# A minibinder for peptide-methionine (R)-S-oxide reductase

The target was peptide-methionine (R)-S-oxide reductase from Dehalogenimonas.

Target sequence: MSLELSRKVDDDARTFNILTPEEERIIVHKGTEPPGTGKYNKFFREGIYRCKRCNTPLFKSDTKFDSGCGWPSFDDAIPGAVKEIPDPDGRRMEIVCAACGGHLGHVFRGEHKTPKDTRMCVNSLSIDFNPEKEPKK

Starting binder: SPEAEMQRYVPGFQRSMAEFVRENRAELAAAGGGDRERLRRQIAENQAGFEENMDMLPPEVRAKLIRQFREMLAAQ

Folding the sequences together gives this model.
């Protein structure tokens, strides 16, 4: 998946941000941040969260909530921005950036904790926050 | 051991601390007059939330990291 996405993007066009080794472990190799350590875990501010690898807008700040799980949590994504893929063992649903395939984390439903009944649990290292004027819906 | 396991978390906290300080300095330096006070309040709230995450660490480790974090923020 990630190698195909890299090959699809022209080398003379800006395509992916340069990632640190820790960011590569998460975004490319589907690792998970230790709980509580991410800079966005208890972070709340108006703006947009973009994919760290390709800058695609993924989440609006008004969908972010404190789930208590140790990772940033969102109850919805920008339409079309996120793709869900079953984990190989069938237990969890991985979420990836729909544009570049970069790993974000997992989505959980059926917990009945919010009206949308959806918790997108995302690694801080997979996303980058941009403070913007409140976007129009 | 439990203590050794918690030490594995320290590099992640230190990375996040450094990023927090760098980004907030840059934003405060760029902020216009009216926005600066609002940004300071947001930074203080997010700092408090970030420090709360360190409650999972052994008290000695937590105290050291929070002292480092606050020193970095105070140096501006």
């Amino acid at each position: 998946m990630s190698l195909e996405l890299s090959r699809k993007v022209d080398d003379d066009a800006r395509t992916f941000n340069i990632l640190t080794p820790e960011e590569e472990r998460i975004i490319v190799h589907k690792g998970t941040e230790p709980p509580g350590t991410g800079k966005y875990n208890k972070f709340f501010r108006e703006g947009i969260y973009r994919c760290k690898r390709c800058n695609t807008p993924l989440f609006k700040s008004d969908t972010k909530f404190d789930s208590g799980c140790g990772w940033p949590s969102f109850d919805d994504a920008i339409p079309g921005a996120v793709k869900e893929i079953p984990d190989p063992d069938g237990r969890r649903m991985e979420i990836v950036c729909a544009a570049c395939g970069g790993h974000l984390g997992h989505v959980f439903r059926g917990e009945h904790k919010t009206p949308k009944d959806t918790r997108m649990c995302v690694n801080s290292l997979s996303i980058d926050f941009n403070p913007e004027k409140e976007p129009k819906k | 051991s439990p203590e050794a396991e918690m030490q594995r978390y320290v590099p992640g906290f230190q990375r996040s601390m450094a990023e927090f300080v760098r980004e907030n300095r840059a934003e405060l330096a760029a902020a216009g007059g009216g926005d600066r006070e609002r940004l300071r309040r947001q930074i203080a709230e997010n700092q408090a939330g970030f420090e709360e995450n360190m409650d999972m660490l052994p008290p000695e480790v937590r105290a050291k990291l929070i002292r480092q974090f606050r020193e970095m923020l105070a140096a501006q």

Every structure and effect described here came from model predictions, and none was checked by experiment.

## Along the binder's two helices

We began with F13A+R15Y+E27K+L39I, and predicted binding was far weaker. The binder's Phe13 had rested on target Gly36 and Thr37, and its Glu27 had formed a salt bridge with target Arg45. The mutant could not be placed reliably. Losing the ring and reversing the charge were both plausible causes.

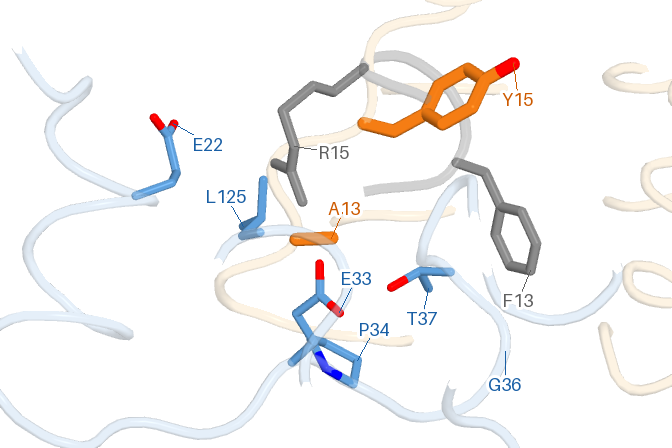
R15Y and F13A are overlaid on the earlier pose near target Glu22, Gly36 and Thr37, with old side chains gray, new ones orange and target residues blue. In every panel, a dashed line is a polar contact in that particular model; some don't hold up in repeat predictions, and the text doesn't count them.

With E19K+E23Q+F50V, predicted binding fell steeply. The binder's Glu19 and Glu23 had both paired with target Lys39. One became positive and the other neutral, which may explain why no dependable binding mode emerged.

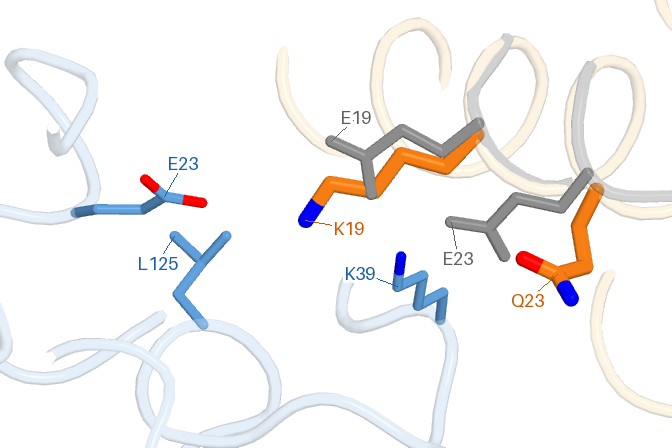
E19K and E23Q are overlaid on the earlier pose near target Glu23 and Lys39.

Y9L+Q42H+E52D+M56L was expected to reduce affinity greatly. On the binder, Tyr9 had covered target Pro34, Pro35 and Thr37, Gln42 had hydrogen-bonded to target Arg45, and Glu52 had paired with target Lys42. The mutant's position was uncertain, and any of these substitutions could have been responsible.

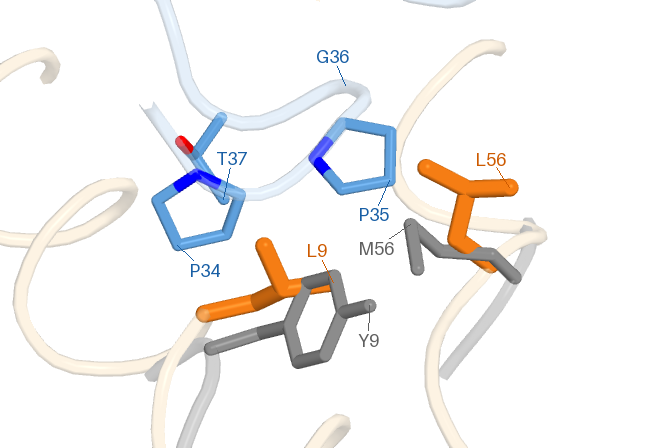
Y9L and M56L are overlaid on the earlier pose beside target residues Pro34 to Thr37.

## Around the target's Arg45, Glu22 and Asn41

Next came N46D, and predicted binding was stronger. The binder's Asn46 had lain against target Phe43 and hydrogen-bonded to the backbone of target Phe44. Aspartate gave up that bond but kept Phe43, and it added packing and a salt bridge with target Arg45. Gaining a complementary charge at almost the same size probably explained the benefit. This mutant became the baseline.

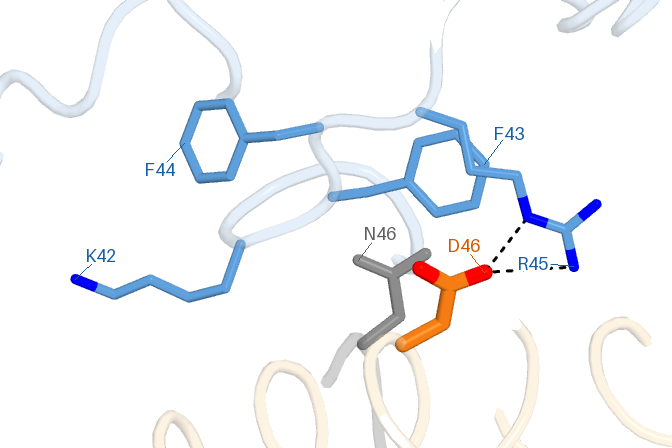
N46D is shown with target Phe43, Phe44 and Arg45.

R15Q alone left predicted binding much weaker. The binder's Arg15 had leaned on target Glu22, and with glutamine the complex became ill-defined. A long, positive side chain seemed to suit this acidic neighbor.

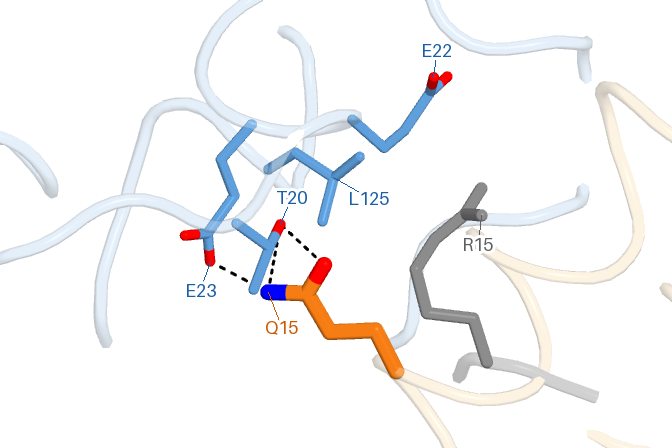
R15Q is shown near target Glu22, Glu23 and Leu125.

For N53V, predicted binding was sharply reduced. The binder's Asn53 had nestled against target Gly36, Asn41 and Lys42, hydrogen-bonding to Asn41. Valine's branched, nonpolar side chain cannot make that bond, a likely reason the mutant found no clear placement.

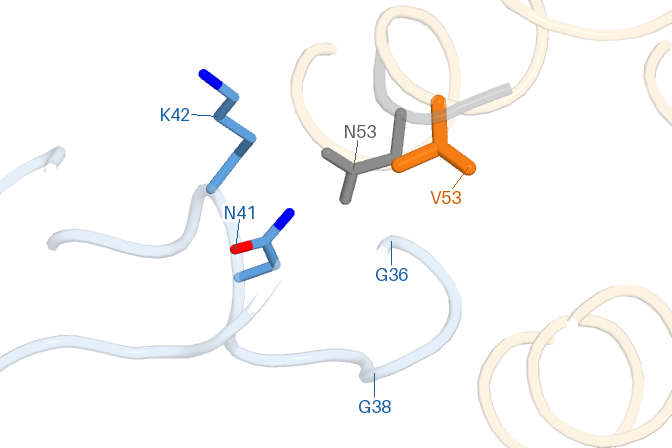
N53V is overlaid on the earlier pose among target Gly36, Asn41 and Lys42.

The mutant E27D+L39Y+Q42E+E52R was expected to lose a great deal of affinity. The binder's new Glu42 gained a salt bridge to target Arg45, but the shorter Asp27 lost one, and Tyr39 found no lasting partner. Binder position 52, now positive, no longer touched target Lys42. The losses apparently outweighed the gain.

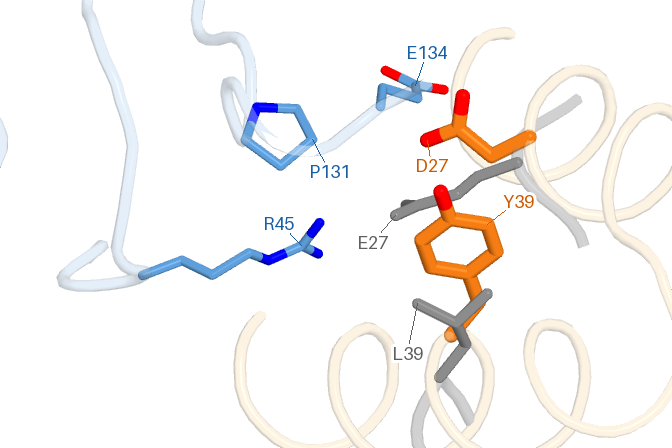
E27D and L39Y are shown near target Arg45, Pro131 and Glu134.

Predicted binding for R15Y+Q42Y+I43E+G49D was far below the baseline, and its geometry was unresolved. The binder's Ile43 and Gly49 had only grazed the target, while its Gln42 had rested on target Arg45. Removing Arg15 from beside target Glu22 might have been enough, given the R15Q result.

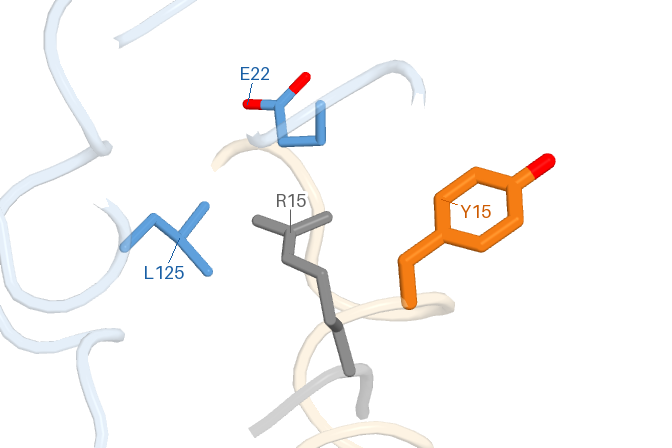
R15Y is overlaid on the earlier pose beside target Glu22 and Leu125.

## The target's loop from Pro34 to Arg45

Y9F+E19P+D46S greatly reduced predicted binding. The binder's Tyr9, by the target's prolines, lost only its hydroxyl, but the acids that had paired with target Lys39 and Arg45 were removed. Proline could also have distorted the first helix. With no trustworthy complex, we could not separate these effects.

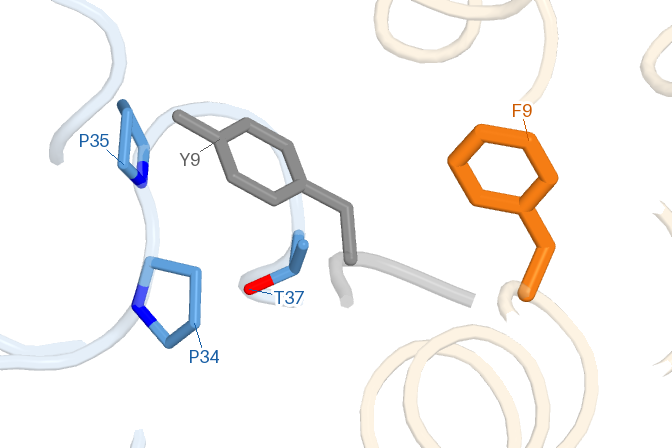
Y9F is overlaid on the earlier pose by target Pro34, Pro35 and Thr37.

With G12A+E27F+Q42E+N53D, predicted binding improved. The binder's Ala12 settled against target Pro34 and Thr37, where glycine had just brushed Thr37. Its Phe27 traded the Arg45 salt bridge for nonpolar contact with target Phe129 and Pro131, while its Glu42 stayed against Arg45.

Its Asp53 packed less extensively than asparagine, but kept the hydrogen bond to target Asn41 and added a salt bridge to target Lys42. Binder Glu23 also gained packing and a hydrogen bond with target Tyr40. No substitution could be credited alone, and all four entered the baseline.

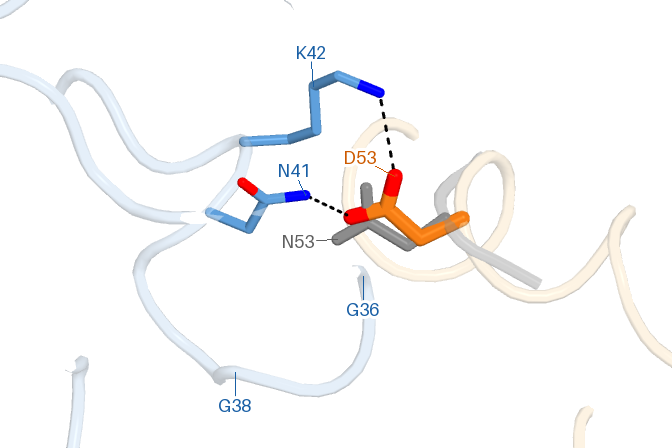
N53D is shown with target Gly36, Asn41 and Lys42.

Under F13N, predicted binding became far weaker, with no settled arrangement of the chains. The binder's Phe13 had covered target Gly36 and Thr37. Glycine leaves the backbone exposed for a flat ring to lie on, and a small polar amide probably could not fill that role.

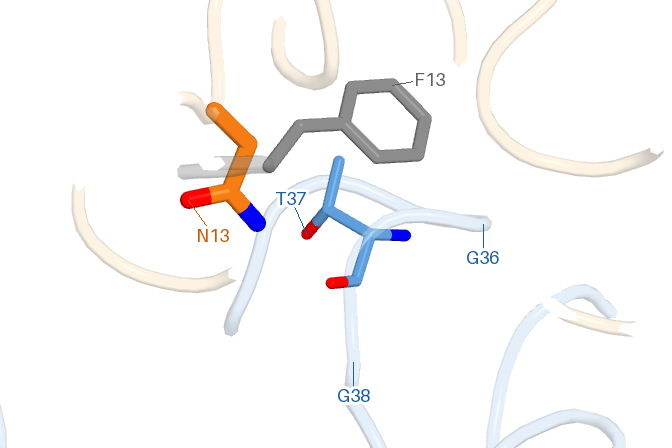
F13N is overlaid on the earlier pose beside target Gly36, Thr37 and Gly38.

## Binder positions 11, 22 and 45

P11R+R22Q+E45K was expected to enhance affinity, and it became the baseline. None of these binder positions held a stable contact with the target before or after, so contacts did not explain the result. Replacing a proline may have steadied the first helix, but that was conjecture.

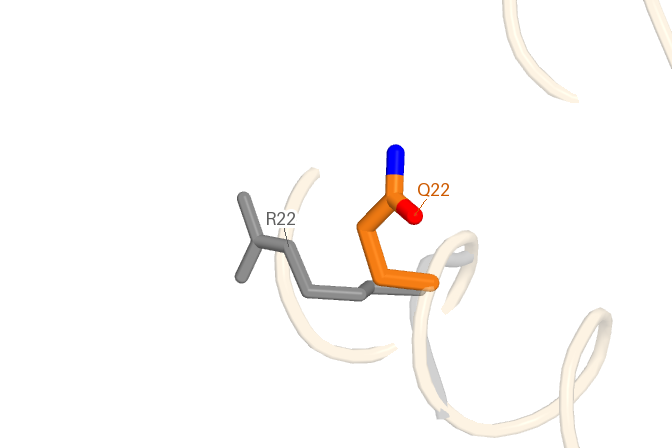
R22Q is shown with no target residue close enough to be drawn.

## Binder position 53 and the rest of the loop-facing surface

For S16H+F27V+D46S+D53E, predicted binding dropped heavily, and the fit was indeterminate. The binder's Ser16 had hydrogen-bonded to the backbone of target Thr37, where histidine may have been too bulky. The mutant also removed the ring beside target Phe129, took away the acid facing target Arg45 and lengthened the one facing target Lys42.

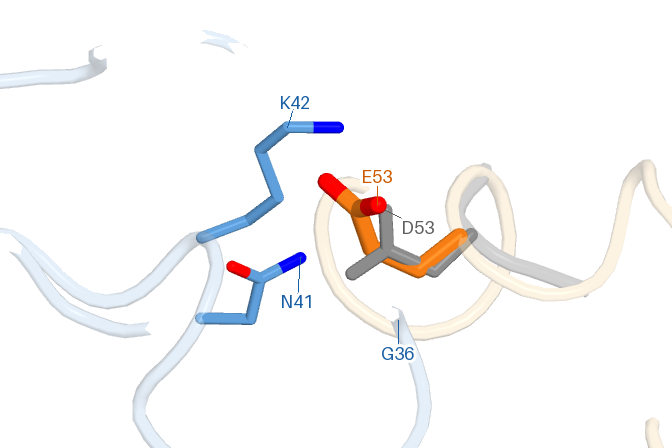
D53E is overlaid on the earlier pose near target Gly36, Asn41 and Lys42.

Y9L+A12L+F50Y+D53K gave much weaker predicted binding and no credible complex. The binder's Phe50 had only skimmed the loop, whereas its Tyr9 and Ala12 had both sat against target Pro34 and Thr37. Leucines may have fitted poorly there, and the new lysine replaced an acid paired with target Lys42.

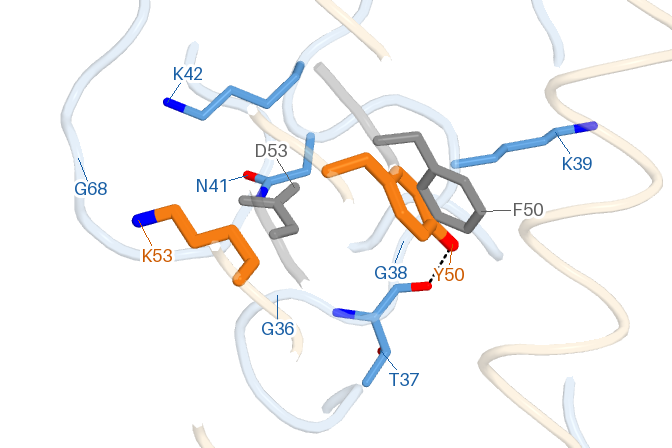
D53K and F50Y are shown near target Thr37, Lys39, Asn41 and Lys42.

A large loss of affinity was expected for Y9N+F13K+S16D+D53E. The binder lost both rings that had covered target Pro34 to Thr37, along with the serine bonded to that backbone, and its acid at 53 grew longer. Polar replacements probably matched the stretch badly, although the mutant's orientation was too uncertain to tell.

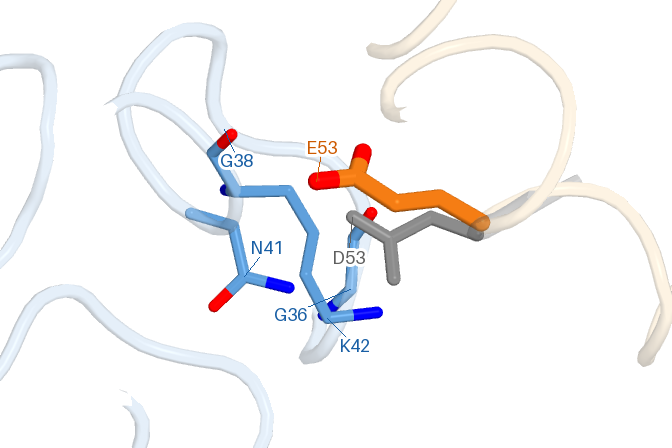
D53E is overlaid on the earlier pose among target Gly36, Gly38, Asn41 and Lys42.

When D53K was tried alone, predicted binding was greatly reduced. The binder's lysine still touched target Gly36 and Lys42, but the hydrogen bond to Asn41 and the salt bridge to Lys42 were gone. Neighboring binder Glu52 lost its bridge to Lys42 too. As with valine, the site seemed to miss a short hydrogen-bond acceptor, and like charges probably added to the cost.

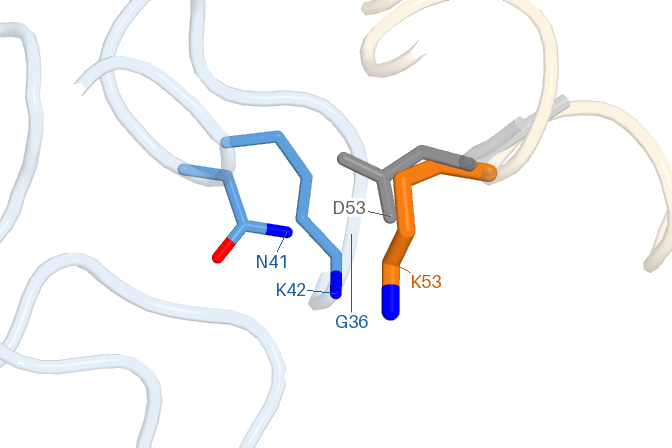
D53K is shown with target Gly36, Asn41 and Lys42.

## Near the target's Lys39 and Tyr40

R8F+Y9D+E23D+E42L was predicted to bind far more weakly and could not be positioned with certainty. The binder's Arg8 had touched target Pro34 while lying close to the like-charged target Arg25. Any relief of that repulsion was perhaps outweighed by losing Tyr9's ring or shortening binder Glu23, which had reached target Lys39 and Tyr40. Leucine also replaced the acid resting on target Arg45.

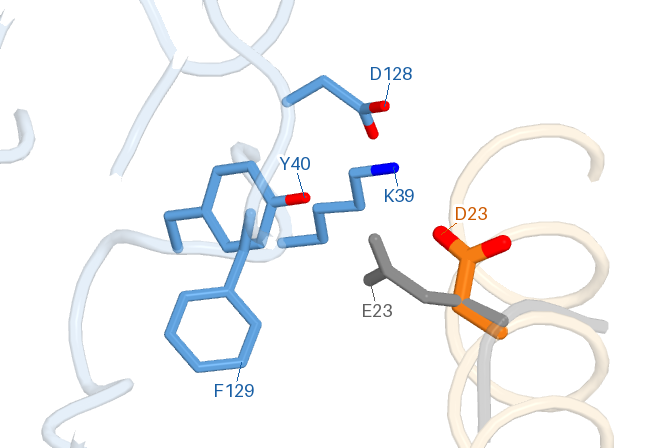
E23D is overlaid on the earlier pose near target Lys39, Tyr40 and Asp128.

With A12N+E23D+D46H+M56N, predicted binding was again much weaker, and the binding mode was unclear. The binder's Met56 had hardly met target Pro35. Likelier causes were crowding beside target Pro34, a shorter reach toward target Lys39 and Tyr40, or the loss of the acid paired with target Arg45.

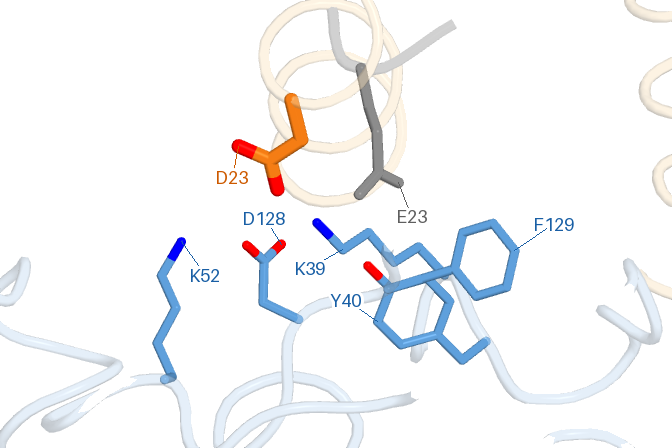
E23D is overlaid on the earlier pose with target Lys39, Tyr40, Asp128 and Phe129.

## What this target wants from a binder

The best design carried P11R+G12A+R22Q+E27F+Q42E+E45K+N46D+N53D. Its predicted binding was far stronger than that of the starting binder, and its interface was modelled with confidence.

Final binder: SPEAEMQRYVRAFQRSMAEFVQENRAFLAAAGGGDRERLRREIAKDQAGFEEDMDMLPPEVRAKLIRQFREMLAAQ

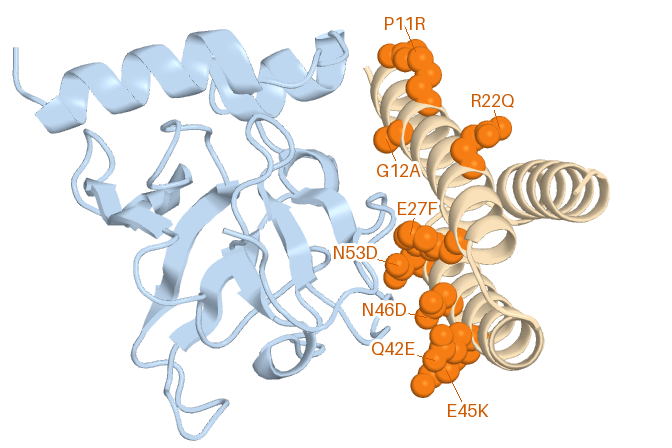
The final complex is shown with the target pale blue, the binder pale orange and the side chains that differ from the start as orange spheres.

On the binder's first helix, the predictions favored aromatic Tyr9 and Phe13, with small Ala12 and Ser16, against the target stretch from Pro34 to Lys39. They also favored positive Arg15 beside target Glu22, glutamates at 19 and 23 facing target Lys39, and Phe27 against target Phe129 and Pro131.

On the second helix, they favored acids facing the target's basic side chains: Asp46 for Arg45, and Glu52 and Asp53 for Lys42, with Asp53 also hydrogen-bonding to target Asn41. Single substitutions gave the firmest evidence, at binder positions 13, 15, 46 and 53. The other preferences rested on modelled contacts and combined mutants.

The predictions argued against swapping the ring at 13 for a small polar group, removing the positive charge at 15, or putting a nonpolar or positive side chain at 53.